# Reading a minibinder interface on a DUF4254 protein

The target is a DUF4254 domain-containing protein from Mycobacteriaceae. The site of interest lies on helices from two distant stretches of its chain, where aromatic and aliphatic side chains sit among charged and polar ones.

Target sequence: MPSDSTTRDLLSAVRQFYAVARSWHGEQPTADGAAGGIVEKALHLHAMNFGLWHHEDAARRTGAGDGEVARSKRAIDDLNDRRNAAIEDIDAALLDAFEPSQNPRAPLHTETPGTVVDRLSVLALRILHTDSATDAGPRLAVLEEQYNDLFDGLLQFLTRLRGGEVRFKLYRQFKSAGQRSYCALFEVPESG

Starting minibinder, 91 residues: MSRRYRREIIELIKELVRAYKDGKSKSDLQARARRIRRVARKARSSGSPPLSKTRVQFLFDEAVSEAGVSDLDIDVDSLFALLLEALREDR

The predicted pose of the binder on its target:
Amino acid sequence: MPSDSTTRDLLSAVRQFYAVARSWHGEQPTADGAAGGIVEKALHLHAMNFGLWHHEDAARRTGAGDGEVARSKRAIDDLNDRRNAAIEDIDAALLDAFEPSQNPRAPLHTETPGTVVDRLSVLALRILHTDSATDAGPRLAVLEEQYNDLFDGLLQFLTRLRGGEVRFKLYRQFKSAGQRSYCALFEVPESG
Amino acid sequence: MSRRYRREIIELIKELVRAYKDGKSKSDLQARARRIRRVARKARSSGSPPLSKTRVQFLFDEAVSEAGVSDLDIDVDSLFALLLEALREDR
């Protein structure tokens, strides 16, 4: 059945998160995947998290100048907006893939697959960062266990979604007026 | 784990992946997996922690990517399970 491929492709992209981040090594990622398939959407999300990691680290340094801190905060805000959009894009693609299998009587799962993928992206980056830290062994072991459990959880969640045993809703159906108002606020004069 | 042991393990996994694609016997693949286990034991003796399932997954996926083998050409799940089983013999 061709509907299996979306799940397999998503899990394959998630498996690549650690290795892809290692190859990015502080360079801006070149993944331009917002318009692409599920693999490109997942890697696009991961690129947003990669950028957040490095900008948040730069913003925390006490030696950073005020101009550098301000630029990092603006970059962080932009990346968080794009991260949230990327999560929604993954969820929308999955709902399209599962639409014939949706069972309206199935229990509602409040966490969406896109949010689980986001958490796995962050865990992969934490493991990468901790790999380079001194005395990292106990922290690394905990992070690796969390990653394994969450990855297995995602696999199980996608299997149950596909089987109609559980369902989820897009968070954009519950869009805060803030995201719509946030776009509208950016269109008003900024010298308020 | 030191970069040297990490790199050595990845290169050996690449050889395992290529052997699988080339149709080598199960016993040959198991022997190659035991060679990887030997390097992992050596890394442990040098102070590295035991390889978690997550760490093995990361090393394996990097090796498959570097080997340039299509996931349509091999059953990566079966090969990963073979590797993971060989590494569990150290518990």

Every structure and binding outcome here comes from prediction, and none has been measured. Each trial makes a substitution in the reference, meaning the best design so far, and is judged against it.

## Helix 3 and its surroundings

Trial 1 makes T54N, which is predicted to impair binding severely. In the reference, Thr54 on binder helix 3 hydrogen-bonds to the backbone of target Glu144 and rests against that residue and Tyr147. With asparagine, the binder cannot be placed reliably on the target. Asparagine can also form hydrogen bonds, so the site probably depends on threonine's compact, branched shape. The starting design remains the reference.

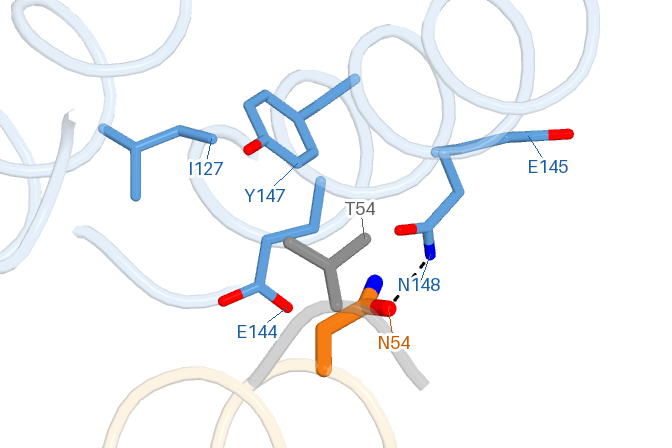
T54N near target Glu144, Tyr147 and Asn148, with the old side chain in gray, the new one in orange and target residues in blue. In every panel, a dashed line is a polar contact in that particular model; the text follows the consensus of the predictions, so the two can differ.

Trial 2, K26E, leaves computed binding about level. Neither lysine nor glutamate at this position on binder helix 2 keeps a contact with the target, which likely explains why reversing the charge matters so little. The substitution is not kept.

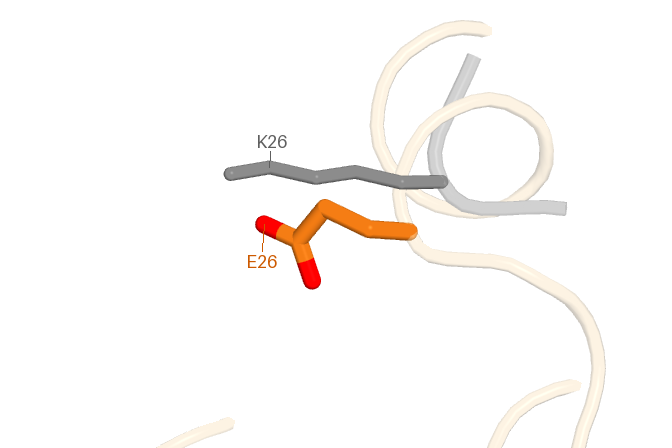
K26E, with no target residue near enough to draw.

In trial 3, D71P makes no appreciable difference to predicted affinity. Binder residue 71 lies in a loop and has no consistent target partner before or after. The loop apparently accommodates proline's restricted backbone, but the reference retains aspartate.

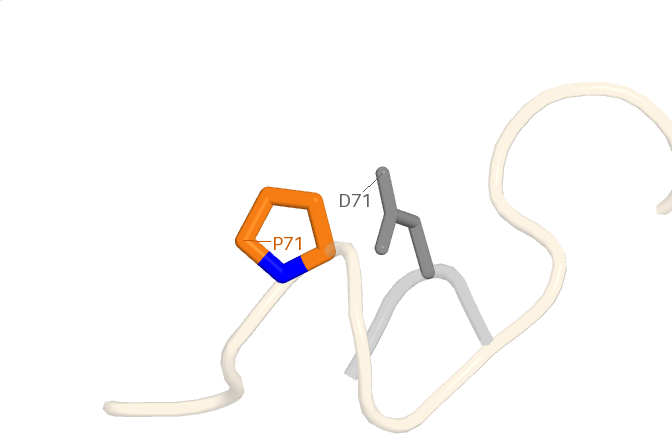
D71P, with no target residue within drawing distance.

Trial 4 introduces R55L, and computed binding goes down sharply. Arg55, on binder helix 3, hydrogen-bonds to target Tyr18 and forms salt bridges with Asp131 and Glu144. Arginine's long, positive side chain suits this acidic patch, whereas leucine offers neither charge nor a side-chain hydrogen-bond donor. That is the likely reason no dependable complex emerges, and Arg55 stays.

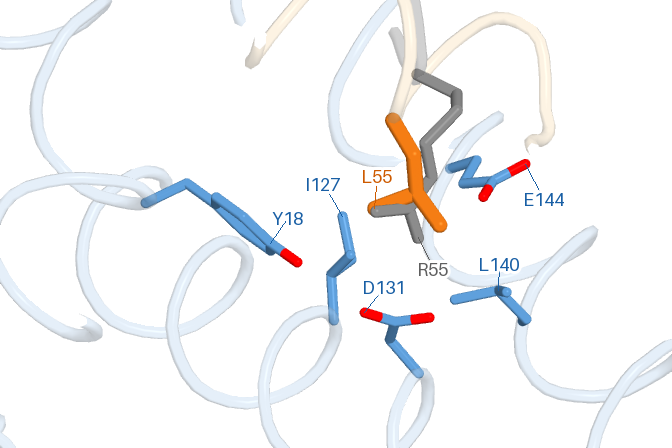
R55L among target Tyr18, Asp131 and Glu144.

## The middle of helix 3

Trial 5, Q57E, brings a large predicted loss. Binder Gln57 lies against target Arg15, so a negative charge might seem a natural partner, yet the variant has no well-defined binding position. Burying a charge in place of a neutral amide could be costly, but the contacts do not settle the cause. Glutamine is retained.

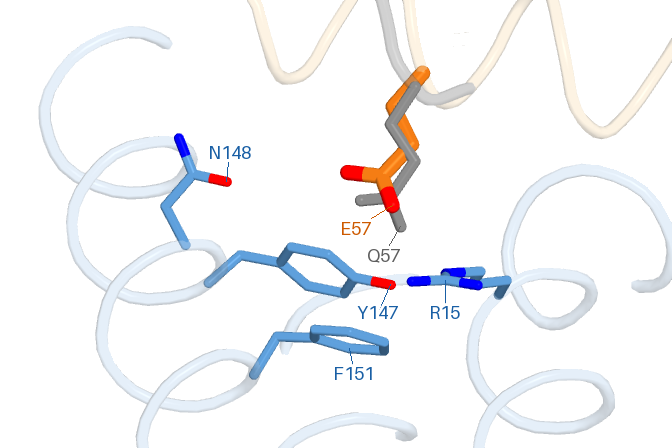
Q57E beside target Arg15, Tyr147, Asn148 and Phe151.

With D61L in trial 6, predicted affinity decreases steeply. Binder Asp61 touches target Arg15 and forms a salt bridge with it, while the leucine variant cannot be positioned with confidence. Leucine both removes the charge and adds bulk. A poor fit is plausible, and this trial alone cannot show that the charge is needed. The reference is unchanged.

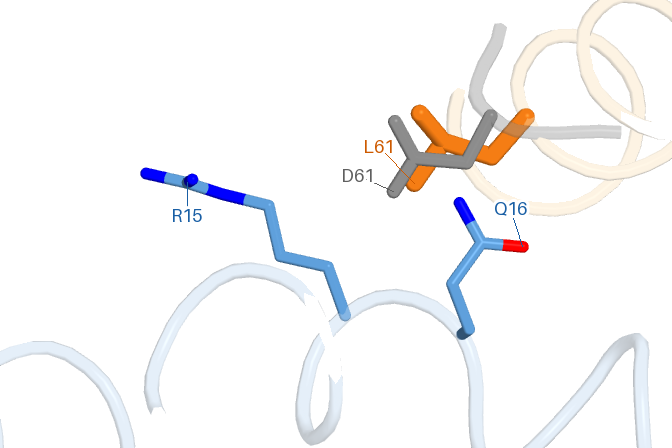
D61L next to target Arg15 and Gln16.

Trial 7 tests Q57I, which is predicted to impair binding, though less drastically than Q57E. Where binder Gln57 leaned on target Arg15, isoleucine leaves the whole arrangement uncertain. Since a charged and a hydrophobic replacement both lose ground, the position may favor a neutral, polar side chain. Gln57 stays again.

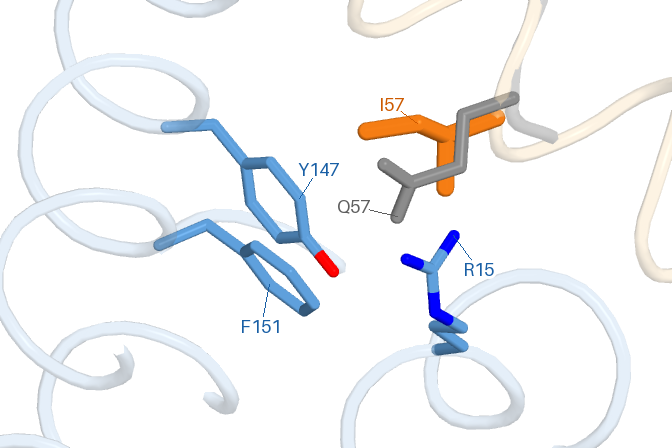
Q57I with target Arg15, Tyr147 and Phe151.

F58Q, in trial 8, produces a large predicted loss and is discarded. The ring of binder Phe58 nestles against target Tyr18, Ile127 and Tyr147. Glutamine is polar and lacks that broad, flat surface, so it probably cannot fill this hydrophobic patch. The prediction offers no trustworthy complex for it.

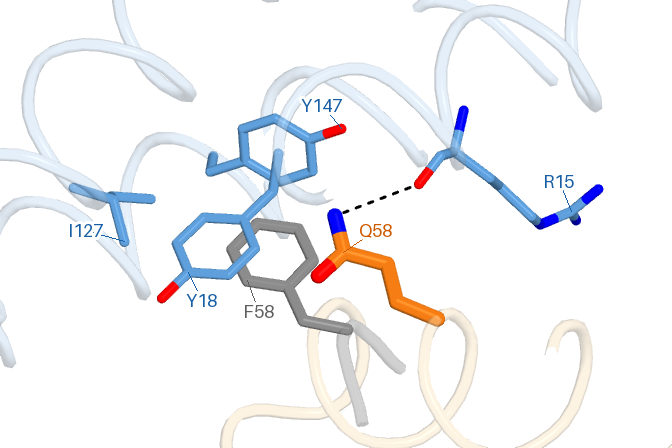
F58Q among target Tyr18, Ile127 and Tyr147.

## The loops, the start of helix 3 and helix 1

Trial 9 makes P49R, and predicted affinity increases. Pro49, in the binder loop before helix 3, has no lasting target contact, but arginine reaches target Gly137 and Leu140. Its long side chain can pack as well as carry charge, and probably extends the interface. Elsewhere, binder Glu62 comes to rest on target Ala19, while binder Asp61 loses its salt bridge with target Arg15. The P49R design becomes the reference.

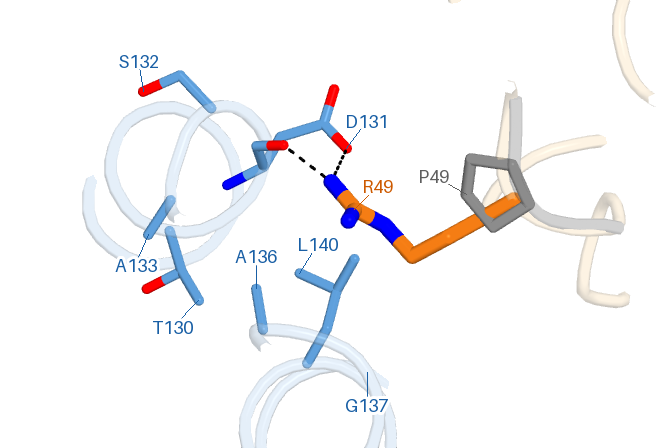
P49R near target Gly137 and Leu140, with the old binder laid onto the new pose.

In trial 10, T54H sends computed binding far down. In this reference, binder Thr54 still sits against target Glu144 and hydrogen-bonds to its backbone. Histidine's ring likely cannot reproduce that close fit, and the variant finds no convincing placement. It is dropped.

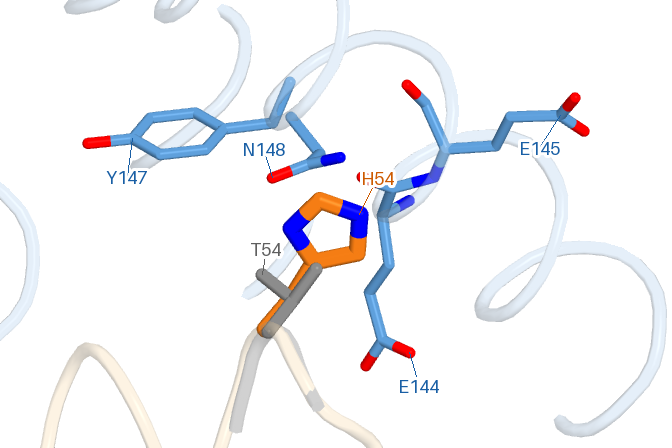
T54H near target Glu144, Tyr147 and Asn148, with the variant laid onto the earlier design's pose.

Trial 11, L72W, leaves predicted affinity essentially unchanged. Binder loop residue Leu72 only grazes target Arg8, whereas tryptophan lies against it. Binder Arg49 gains a hydrogen bond to the backbone of target Ala133, and binder Thr54 trades its bond to the target's Glu144 backbone for one to Asn148. Added contact need not mean a predicted gain, and Leu72 is retained.

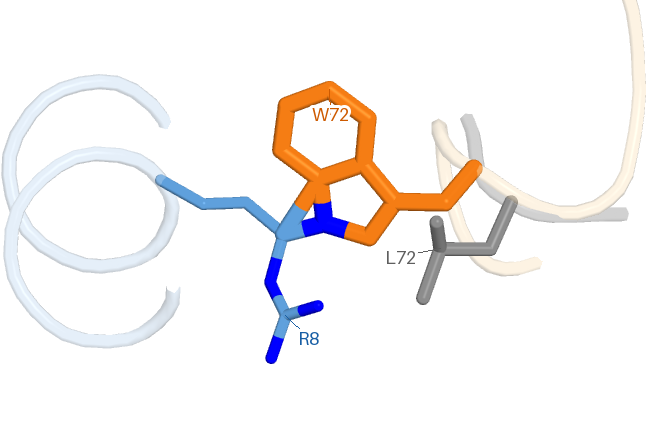
L72W beside target Arg8.

Trial 12 tries T54D, with a heavy predicted loss. Aspartate lacks the hydroxyl that binder Thr54 can offer the backbone of target Glu144, and it would bring negative charge close to that acidic residue. Repulsion may therefore compound a poor shape match. No reliable bound arrangement results, and the reference stands.

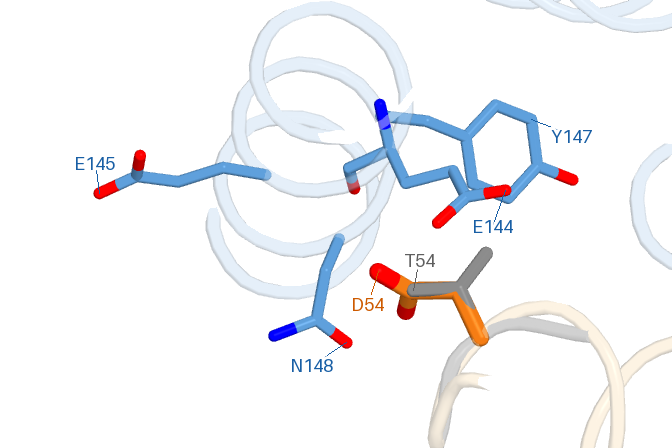
T54D near target Glu144, Glu145 and Asn148, with the variant laid onto the earlier design's pose.

R6N, in trial 13, is predicted to impair binding. Arg6 on binder helix 1 rests against target Arg22 despite their shared positive charge. Asparagine makes no persistent contact, and binder Arg7 now sits near Arg22 instead. The substitution seems to give up packing without escaping the repulsion, so it is not carried forward.

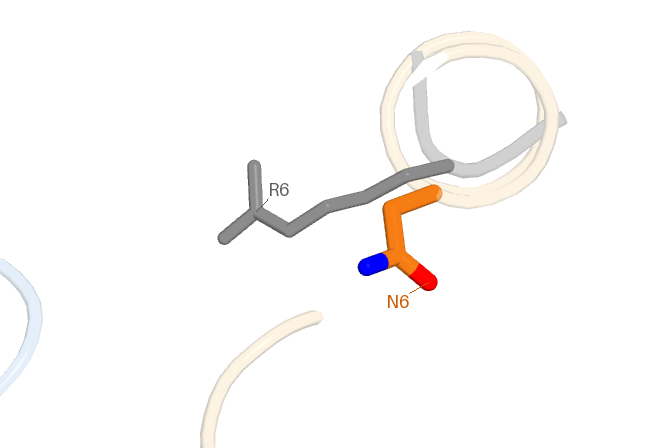
R6N, with the old binder laid onto the new pose and no target residue close enough to draw.

Trial 14 makes T54S, and predicted affinity decreases greatly. Serine keeps a hydroxyl that could bond to the backbone of target Glu144, yet the binder's placement becomes uncertain. Only a methyl group is missing, which suggests that this group supplies packing or holds the hydroxyl in position. Together with the asparagine, histidine and aspartate results, this points to a need for threonine's particular shape and chemistry. Thr54 stays.

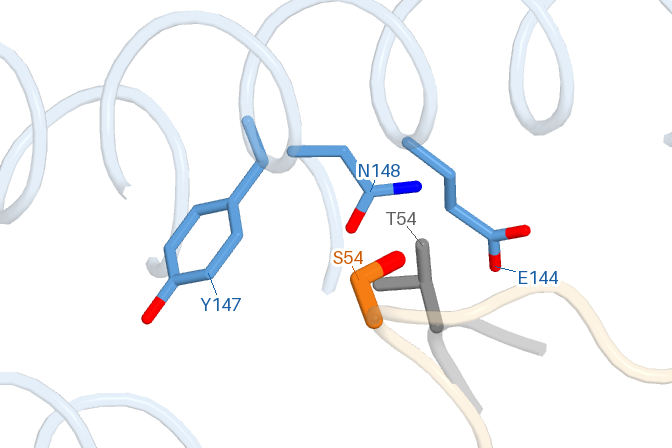
T54S beside target Glu144, Tyr147 and Asn148.

## Helix 3 opposite target Gln16

In trial 15, D61V is predicted to improve binding. Binder Asp61 in the reference touches target Arg15 and hydrogen-bonds through its own backbone to target Gln16. Valine fits against both residues, and binder Ser52 gains packing on target Glu144.

Why should valine differ from leucine? Its shorter, branched side chain may suit the space better. However, leucine replaced an aspartate that still formed a salt bridge, while valine replaces one that no longer does, so shape and background cannot be separated. P49R/D61V is now the reference.

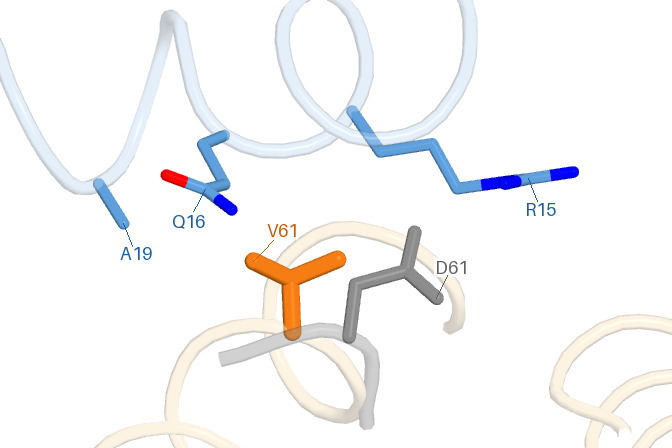
D61V with target Arg15, Gln16 and Ala19.

Trial 16 introduces S65N, and computed binding goes up. Ser65, about a turn beyond Val61 on binder helix 3, has no regular target partner. Asparagine hydrogen-bonds to target Gln16, probably because its amide spans a gap that serine cannot. The substitution is kept.

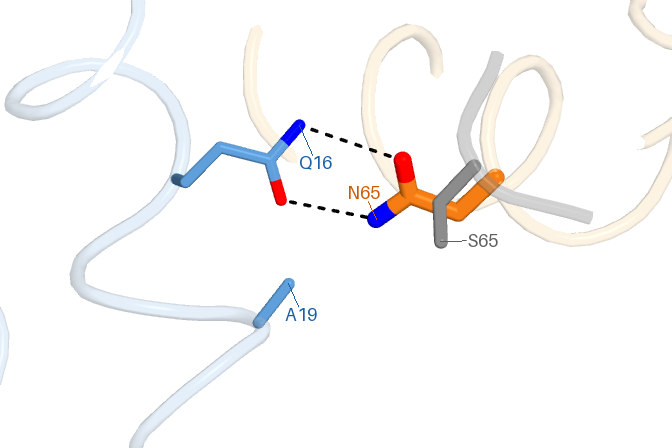
S65N near target Gln16 and Ala19.

## The whole interface

The best design overall is P49R/D61V/S65N, with a large predicted gain over the start and a confidently modelled interface.

Final sequence: MSRRYRREIIELIKELVRAYKDGKSKSDLQARARRIRRVARKARSSGSRPLSKTRVQFLFVEAVNEAGVSDLDIDVDSLFALLLEALREDR

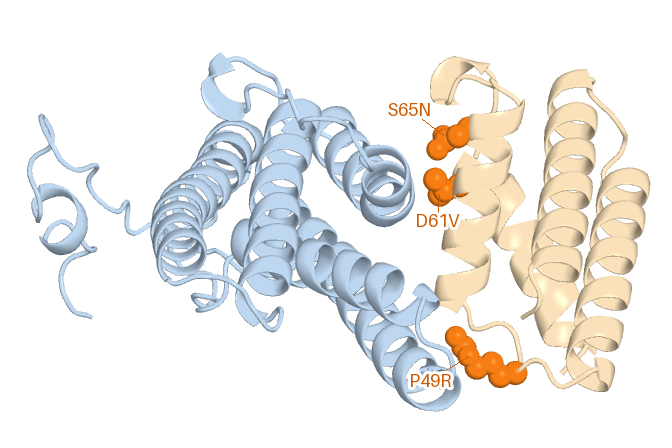
The final complex, with the target in pale blue, the binder in pale orange and the side chains changed by P49R/D61V/S65N as orange spheres.

The predictions favor a binder anchored by helix 3. They call for threonine at 54 against the backbone of target Glu144, arginine at 55 to meet target Tyr18, Asp131 and Glu144, and phenylalanine's hydrophobic ring at 58 on target Tyr18, Ile127 and Tyr147. Around this core, they favor a long arginine at 49, which in the final model also forms a salt bridge with target Glu144. Compact valine at 61 and an amide at 65 suit the surface around target Gln16.

The final model also has salt bridges from binder Lys53 and Asp77 to target Asp152 and Arg15, respectively, and hydrogen bonds from binder Ser52 and Asp71 to target Glu144 and Ser12. No trial isolates the value of these contacts.

The predictions favor keeping binder Gln57 and Arg6, although the final contacts do not explain why, and show no benefit from the substitutions tried at 26, 71 and 72. They argue against leucine at 55, glutamine at 58 and, at least in the starting design, leucine at 61. They also disfavor every replacement tried for Thr54, even one as similar as serine.